The target is a JAB domain-containing protein from Sphingomonas, possibly just one domain of it.

Target sequence: MPYAVPSHLASVADARALFGMIADARREIAVIAYLAADHRLIGLDYVVGTRDSVEVAPRLVVSGALRHGARQVVMAHNHPSGDPRPSPADLAHARRLAQALHPIEVRLADQLILAGPATISLRALGLL

Starting minibinder: MKIDVIKVTDKNELVRAFFDLLVKLSSDEFDDEDKEEIKEALKLVKEKLASGDYNITIGKFEKV

Co-folded model of the target and the binder:
């Protein structure tokens, strides 16, 4: 049976179900999920990068959050290398994004890294 | 490339279509014209997800 895509992103399992298809992409792809306060998925956006980088401007995400009326954002990207470990750049970007969203009362609920079968949650690791 | 179509009728199918198109866009399997069609399909899918009108028809974009 094809997996049903969740209508709410309330758990890591929901996130894996939503974002899992990017895990094996040959380029870095970032996906931004815009959520209502109750975790309902209300919008999606994306950026296609190179084999080893993707850059998502915080202004893009802030603009999207405002346009959708989002209260939360979950962001995910893949590492084509197969190494799920967050880079210093990944960590710096997550911090900048959270800081940009805070003044508009939008929570960066998580940032995920997918590499093959692995999924890393920055929130679960205490890095957000 | 043979282009077929998929009818999308609910949010689950629309979200699935978003990721299928995105993975295809990021691959090296399609020429520039096909990639532009994929981008237009992604634009429609994102618009319809935001509006809540999930009834659309999109191309499949399969490798030949």
């Amino acid at each position: 049976m094809p997996y049903a895509v969740p209508s709410h992103l309330a758990s890591v399992a929901d996130a894996r179900a939503l974002f899992g298809m990017i895990a094996d992409a040959r380029r870095e792809i970032a996906v931004i999920a815009y959520l209502a306060a109750d975790h309902r998925l209300i919008g999606l956006d994306y950026v296609v990068g190179t084999r080893d980088s993707v850059e998502v401007a915080p202004r893009l995400v802030v603009s999207g959050a405002l346009r959708h009326g989002a209260r939360q954002v979950v962001m995910a990207h893949n590492h084509p290398s197969g190494d799920p470990r967050p880079s210093p750049a990944d960590l710096a970007h997550a911090r900048r994004l959270a800081q940009a969203l805070h003044p508009i009362e939008v929570r960066l609920a998580d940032q995920l890294i997918l590499a093959g079968p692995a999924t890393i949650s920055l929130r679960a690791l205490g890095l957000l | 490339m043979k282009i077929d179509v998929i009818k999308v009728t609910d949010k689950n199918e629309l979200v699935r279509a978003f990721f299928d198109l995105l993975v295809k866009l990021s691959s090296d399997e399609f020429d520039d014209e096909d990639k532009e069609e994929i981008k237009e399909a992604l634009k429609l899918v994102k618009e319809k997800l935001a509006s809540g009108d999930y009834n659309i028809t999109i191309g499949k974009f399969e490798k030949v």

Every structure and binding outcome here is a computed prediction, and nothing has been measured.

What is the expected outcome of giving the binder tyrosine in place of Leu22 and phenylalanine in place of Leu42? Binding is likely much impaired. Both leucines, one on each binder helix, rest against the target's Tyr46, and Leu22 also meets its Ile29. The mutant has no reliable pose, but two added rings may crowd this spot.

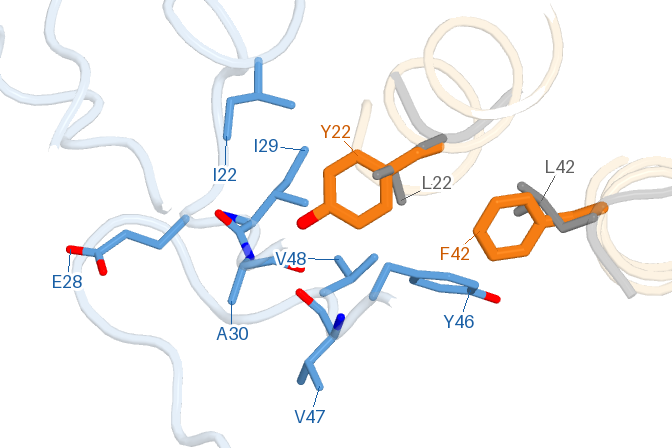
Tyr22 and Phe42 laid onto the parent's pose near target Ile29 and Tyr46, with old side chains gray, new ones orange and target residues blue. Dashes in these pictures mark polar contacts in a single prediction; some don't hold up in repeat predictions, and the text doesn't count them.

Does valine in place of Asn12, with histidine in place of Asp20, affect binding? It seems to: predicted binding weakens sharply, and the pose becomes uncertain. Asn12 hydrogen-bonds to the backbone of target Val5, which valine's side chain cannot do. Asp20 only grazes target Met21, making position 12 the likelier cause.

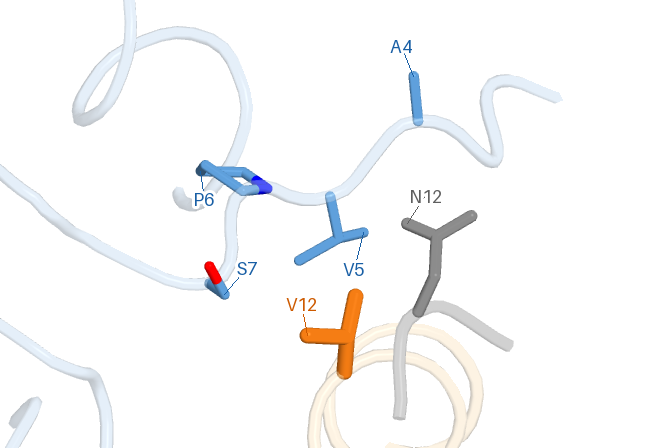
Valine in place of Asn12, near target Ala4 and Val5.

What is the impact of phenylalanine in place of Leu42 and arginine in place of Lys46? Predicted binding strength drops steeply, with no dependable pose. Arginine keeps the charge that pairs Lys46 with target Asp45, so suspicion falls again on Phe42 beside target Tyr46.

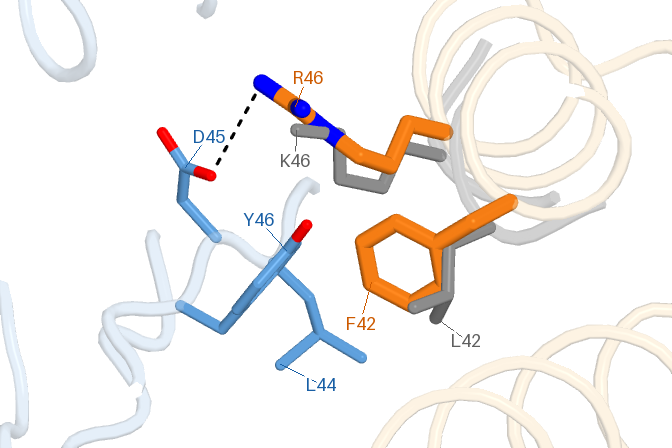
Phe42 and Arg46 near target Asp45 and Tyr46.

Would aspartate in place of Asn12 and alanine in place of Ser26 make a stronger or weaker binder? Much weaker, by prediction, and the mutant cannot be placed reliably. Ser26 bonds to target Arg27 through its backbone, which alanine retains. Aspartate, however, lacks the amide hydrogens that Asn12 can offer the target's backbone.

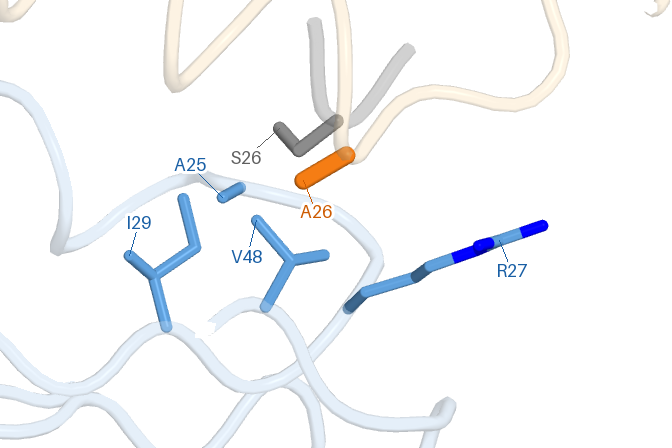
Alanine in place of Ser26, near target Arg27 and Ile29.

What is expected from aspartate in place of Asn12 and proline in place of Gly52? Binding is likely far poorer, without a trustworthy pose. Gly52 lies in a loop with no lasting target contact. Proline could distort that loop, but the recurring Asp12 points toward the bond with target Val5.

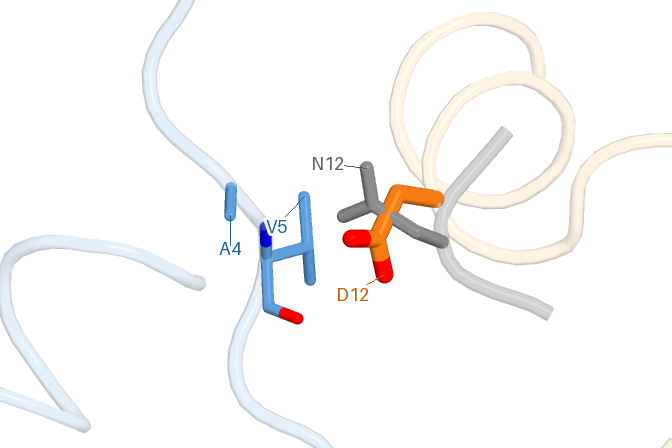
Asp12 laid onto the parent's pose near target Ala4 and Val5.

Does arginine in place of Lys35, with phenylalanine in place of Leu42, alter binding? Apparently so: modelled binding weakens greatly, leaving the pose unresolved. Position 35 stays positive near target Arg27. Phe42 has fared badly with different partners, suggesting that a ring fits poorly against target Tyr46.

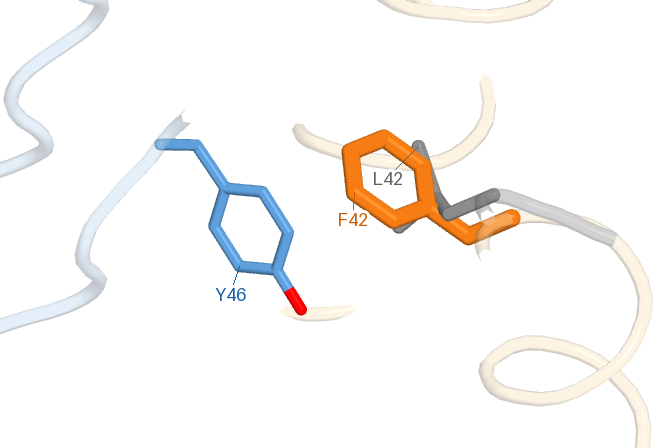
Phenylalanine in place of Leu42, beside target Tyr46.

How do tyrosines in place of Asp20 and Lys46 affect binding strength? It is predicted to decrease. Position 20 still only brushes target Met21. Binder Tyr46 meets the target's Leu44 and His68 and hydrogen-bonds to its Arg67, but the Asp45 salt bridge goes, as does Asn12's backbone bond. The gains apparently fall short of the losses.

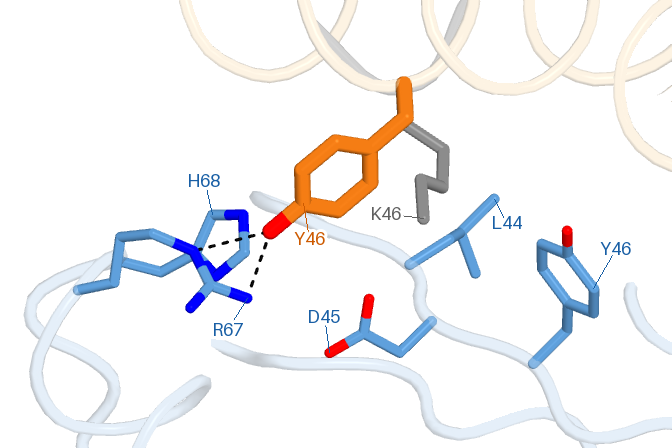
Tyrosine in place of Lys46, near target Asp45, Arg67 and His68.

Is a mutant with tryptophan in place of Lys11 and leucine in place of Phe18 stronger or weaker? Weaker, in the prediction. Trp11 still lies against target Leu41 but loses the hydrogen bond to its backbone. Phe18 spans the target's Val31, Leu44, Asp45 and Tyr46, whereas leucine reaches only Leu44 and Tyr46. Either loss could matter.

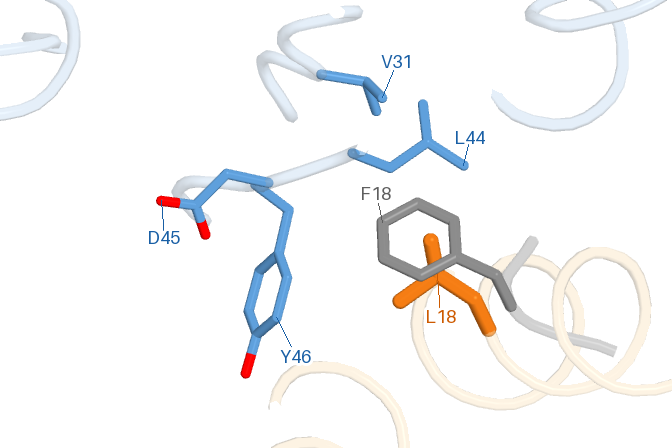
Leucine in place of Phe18, near target Val31, Leu44 and Tyr46.

What outcome is expected for valine in place of Phe18 and asparagine in place of Asp20? Binding is likely impaired. Asn20 settles against target Met21, but Val18 retains only target Leu44, and Asn12's backbone bond disappears. A short side chain probably cannot cover these target strands.

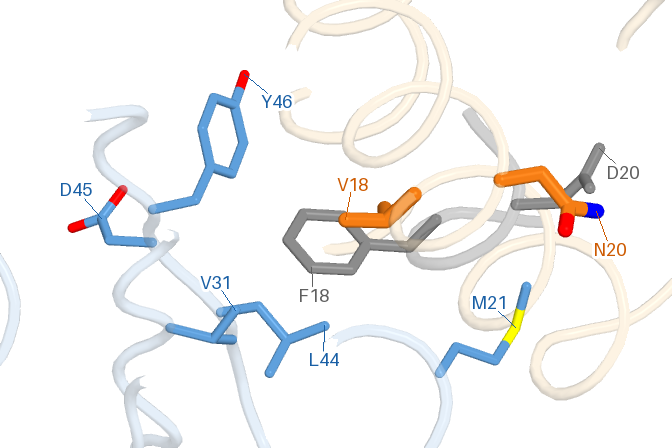
Val18 and Asn20 near target Met21 and Leu44.

Does lysine in place of Arg16, with glutamate in place of Lys46, affect binding? It seems to: predicted binding improves, and this mutant becomes the parent sequence. Lys16 lies against target Tyr3, which arginine only skims. Glu46 trades the salt bridge with target Asp45 for one with target Arg67. Either change may be responsible.

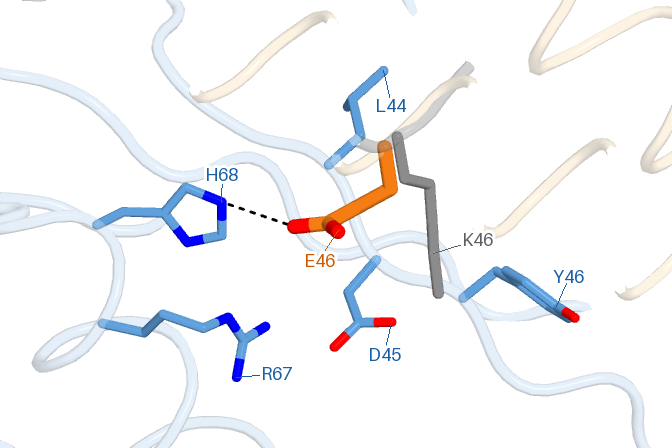
Glutamate in place of Lys46, near target Asp45, Arg67 and His68.

What is the impact of isoleucine in place of Ser26 and glutamate in place of Ala50? Computed binding strength falls sharply. Ile26 adds contacts with target Ala25 and Val48, and Glu50 pairs with target Arg67. Yet binder Leu25 loses Val48, and Asp28 loses its salt bridge to target Arg27. Isoleucine's bulk may displace its neighbours.

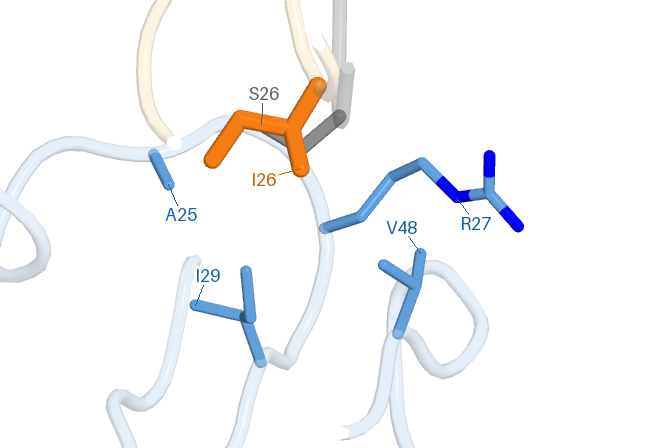
Isoleucine in place of Ser26, near target Ala25, Ile29 and Val48.

Would methionine in place of Phe18 and histidine in place of Asp28 give a stronger or weaker binder? A far weaker one is predicted. Met18 merely grazes target Leu44 and Tyr46, His28 gives up target Arg27, and Lys11's backbone bond is lost. A flexible chain seems a poor substitute for the broad ring.

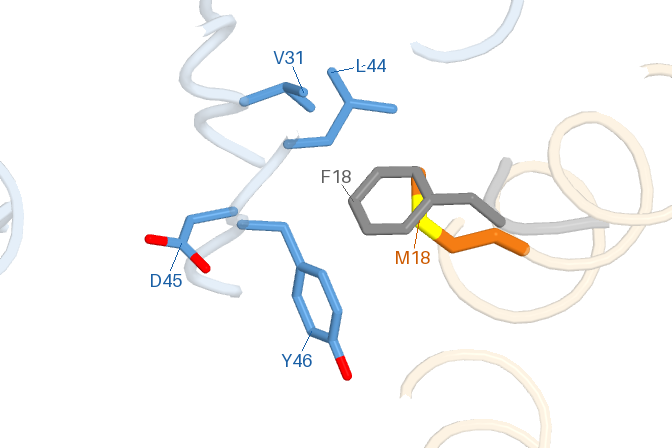
Methionine in place of Phe18, near target Leu44 and Tyr46.

What is expected of phenylalanine in place of Lys16 and methionine in place of Glu46? Binding is likely severely impaired, and no convincing pose emerges. Methionine cannot form the salt bridge with target Arg67, and phenylalanine may sit awkwardly by target Tyr3, but their effects cannot be separated.

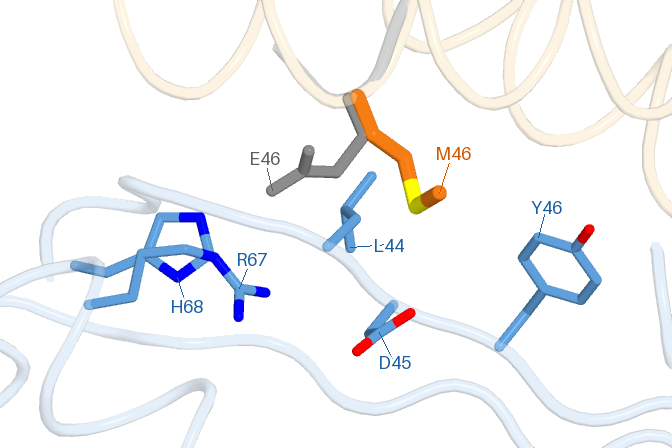
Met46 laid onto the parent's pose near target Arg67 and His68.

Does arginine in place of Lys39, with methionine in place of Ala50, affect binding? It doesn't appear to in the prediction, so the parent sequence stays. Position 39 remains in glancing contact with target Tyr46. Met50 reaches target Arg67 and His68 with no evident benefit.

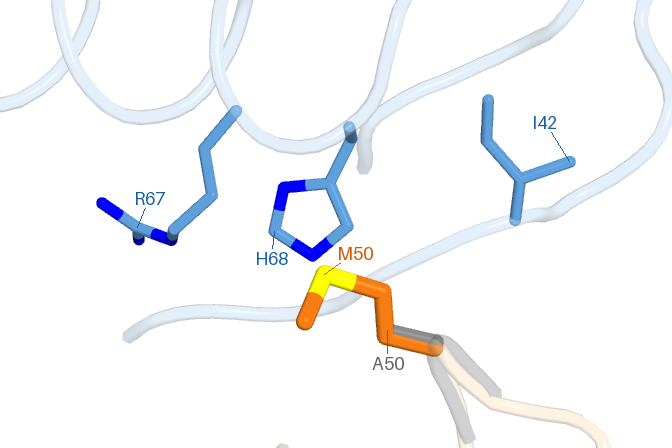
Methionine in place of Ala50, near target Arg67 and His68.

How do serine in place of Phe19 and glutamate in place of Asp28 affect binding strength? It is expected to plunge, and the pose is uncertain. Binder Phe19 nestles among the target's Leu18, Phe19, Met21, Ile22 and Val31. Glu28 preserves the charge, so leaving that hydrophobic patch to a small polar serine is the likelier cause.

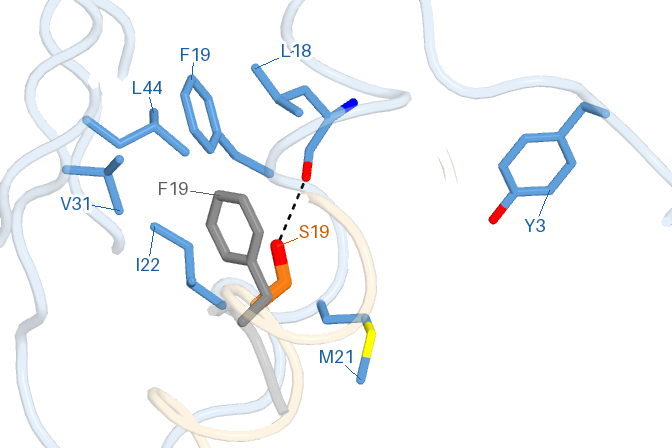
Serine in place of binder Phe19, near target Leu18, Phe19, Met21 and Ile22.

Is a mutant with alanine in place of Ser26 and asparagine in place of Asp28 stronger or weaker? Stronger, as modelled, and it becomes the parent sequence. Ala26 keeps target Ile29 and adds Val48, suggesting that a small nonpolar group suits this spot. Asn28 has no steady contact, so the Arg27 salt bridge appears dispensable. Ala26's earlier poor showing probably reflects Asp12.

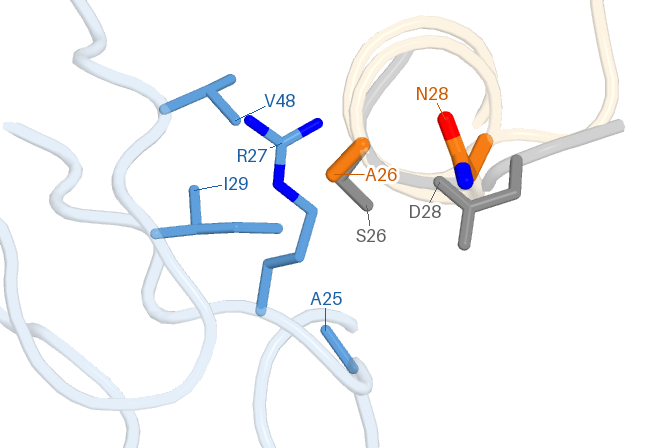
Ala26 and Asn28 near target Arg27, Ile29 and Val48.

What should follow from aspartate in place of Asn12 and lysine in place of Glu33? Binding is likely much impaired, with no credible pose. Glu33 makes no lasting target contact, which again implicates the loss of Asn12's amide beside target Val5.

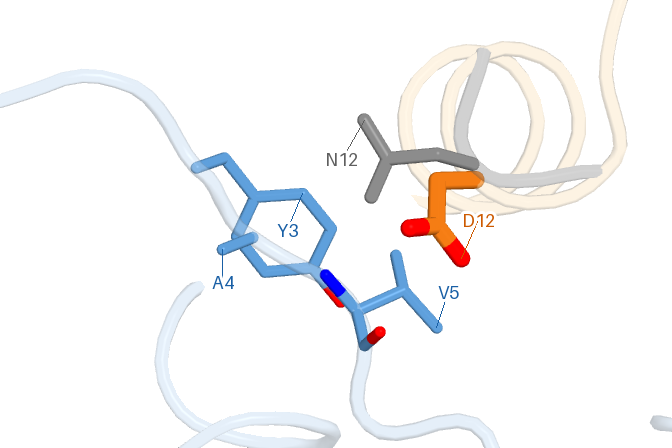
Asp12 laid onto the parent's pose near target Tyr3, Ala4 and Val5.

Does methionine in place of Lys39, with tyrosine in place of Leu42, affect binding? It seems to: predicted binding weakens greatly. Met39 only brushes target Tyr46, and Tyr42 still leans on it. However, binder Val15 loses target Leu44, and Phe18 loses target Val31 and Asp45, as though the larger ring shifts the first helix.

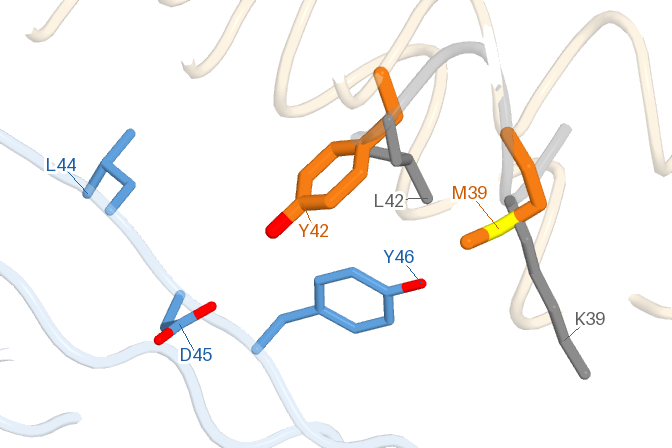
Met39 and Tyr42 near target Leu44, Asp45 and Tyr46.

The best design carries Lys16, Ala26, Asn28 and Glu46. It has a confident modelled interface and is predicted to bind far better than the start.

Final sequence: MKIDVIKVTDKNELVKAFFDLLVKLASNEFDDEDKEEIKEALKLVEEKLASGDYNITIGKFEKV

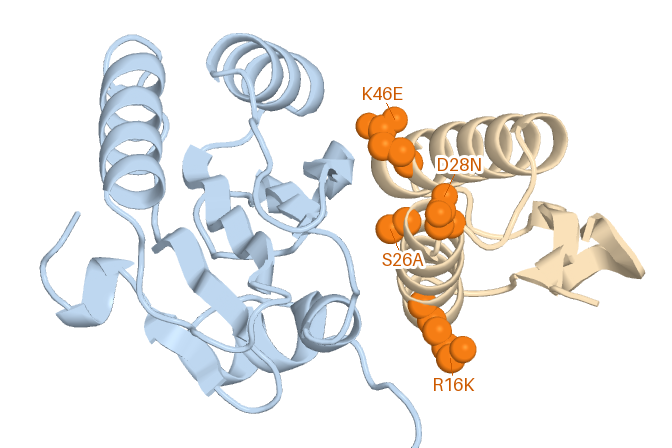
The final complex, with the target pale blue, the binder pale orange and the changed side chains as orange spheres.

The predictions favor a hydrophobic face on the binder's first helix: Phe18 across the target's strands, Phe19 in the patch around target Ile22, and Val15 against target Val5 and Leu44. Binder leucines 22, 25 and 42 surround target Tyr46, Leu49 covers target Gly43 and Leu44, and small Ala26 fits by target Ile29 and Val48.

At the edges, they favor Lys11 and Asn12 bonding to the backbones of target Leu41 and Val5, and Lys16 against target Tyr3. Position 46 does best as glutamate near target Arg67 and His68, hydrogen-bonding to the latter in the final model.

Although every change is tested in a pair, the predictions argue against replacing Asn12, losing either ring at 18 or 19, adding rings at 22 or 42, and putting bulk at 26.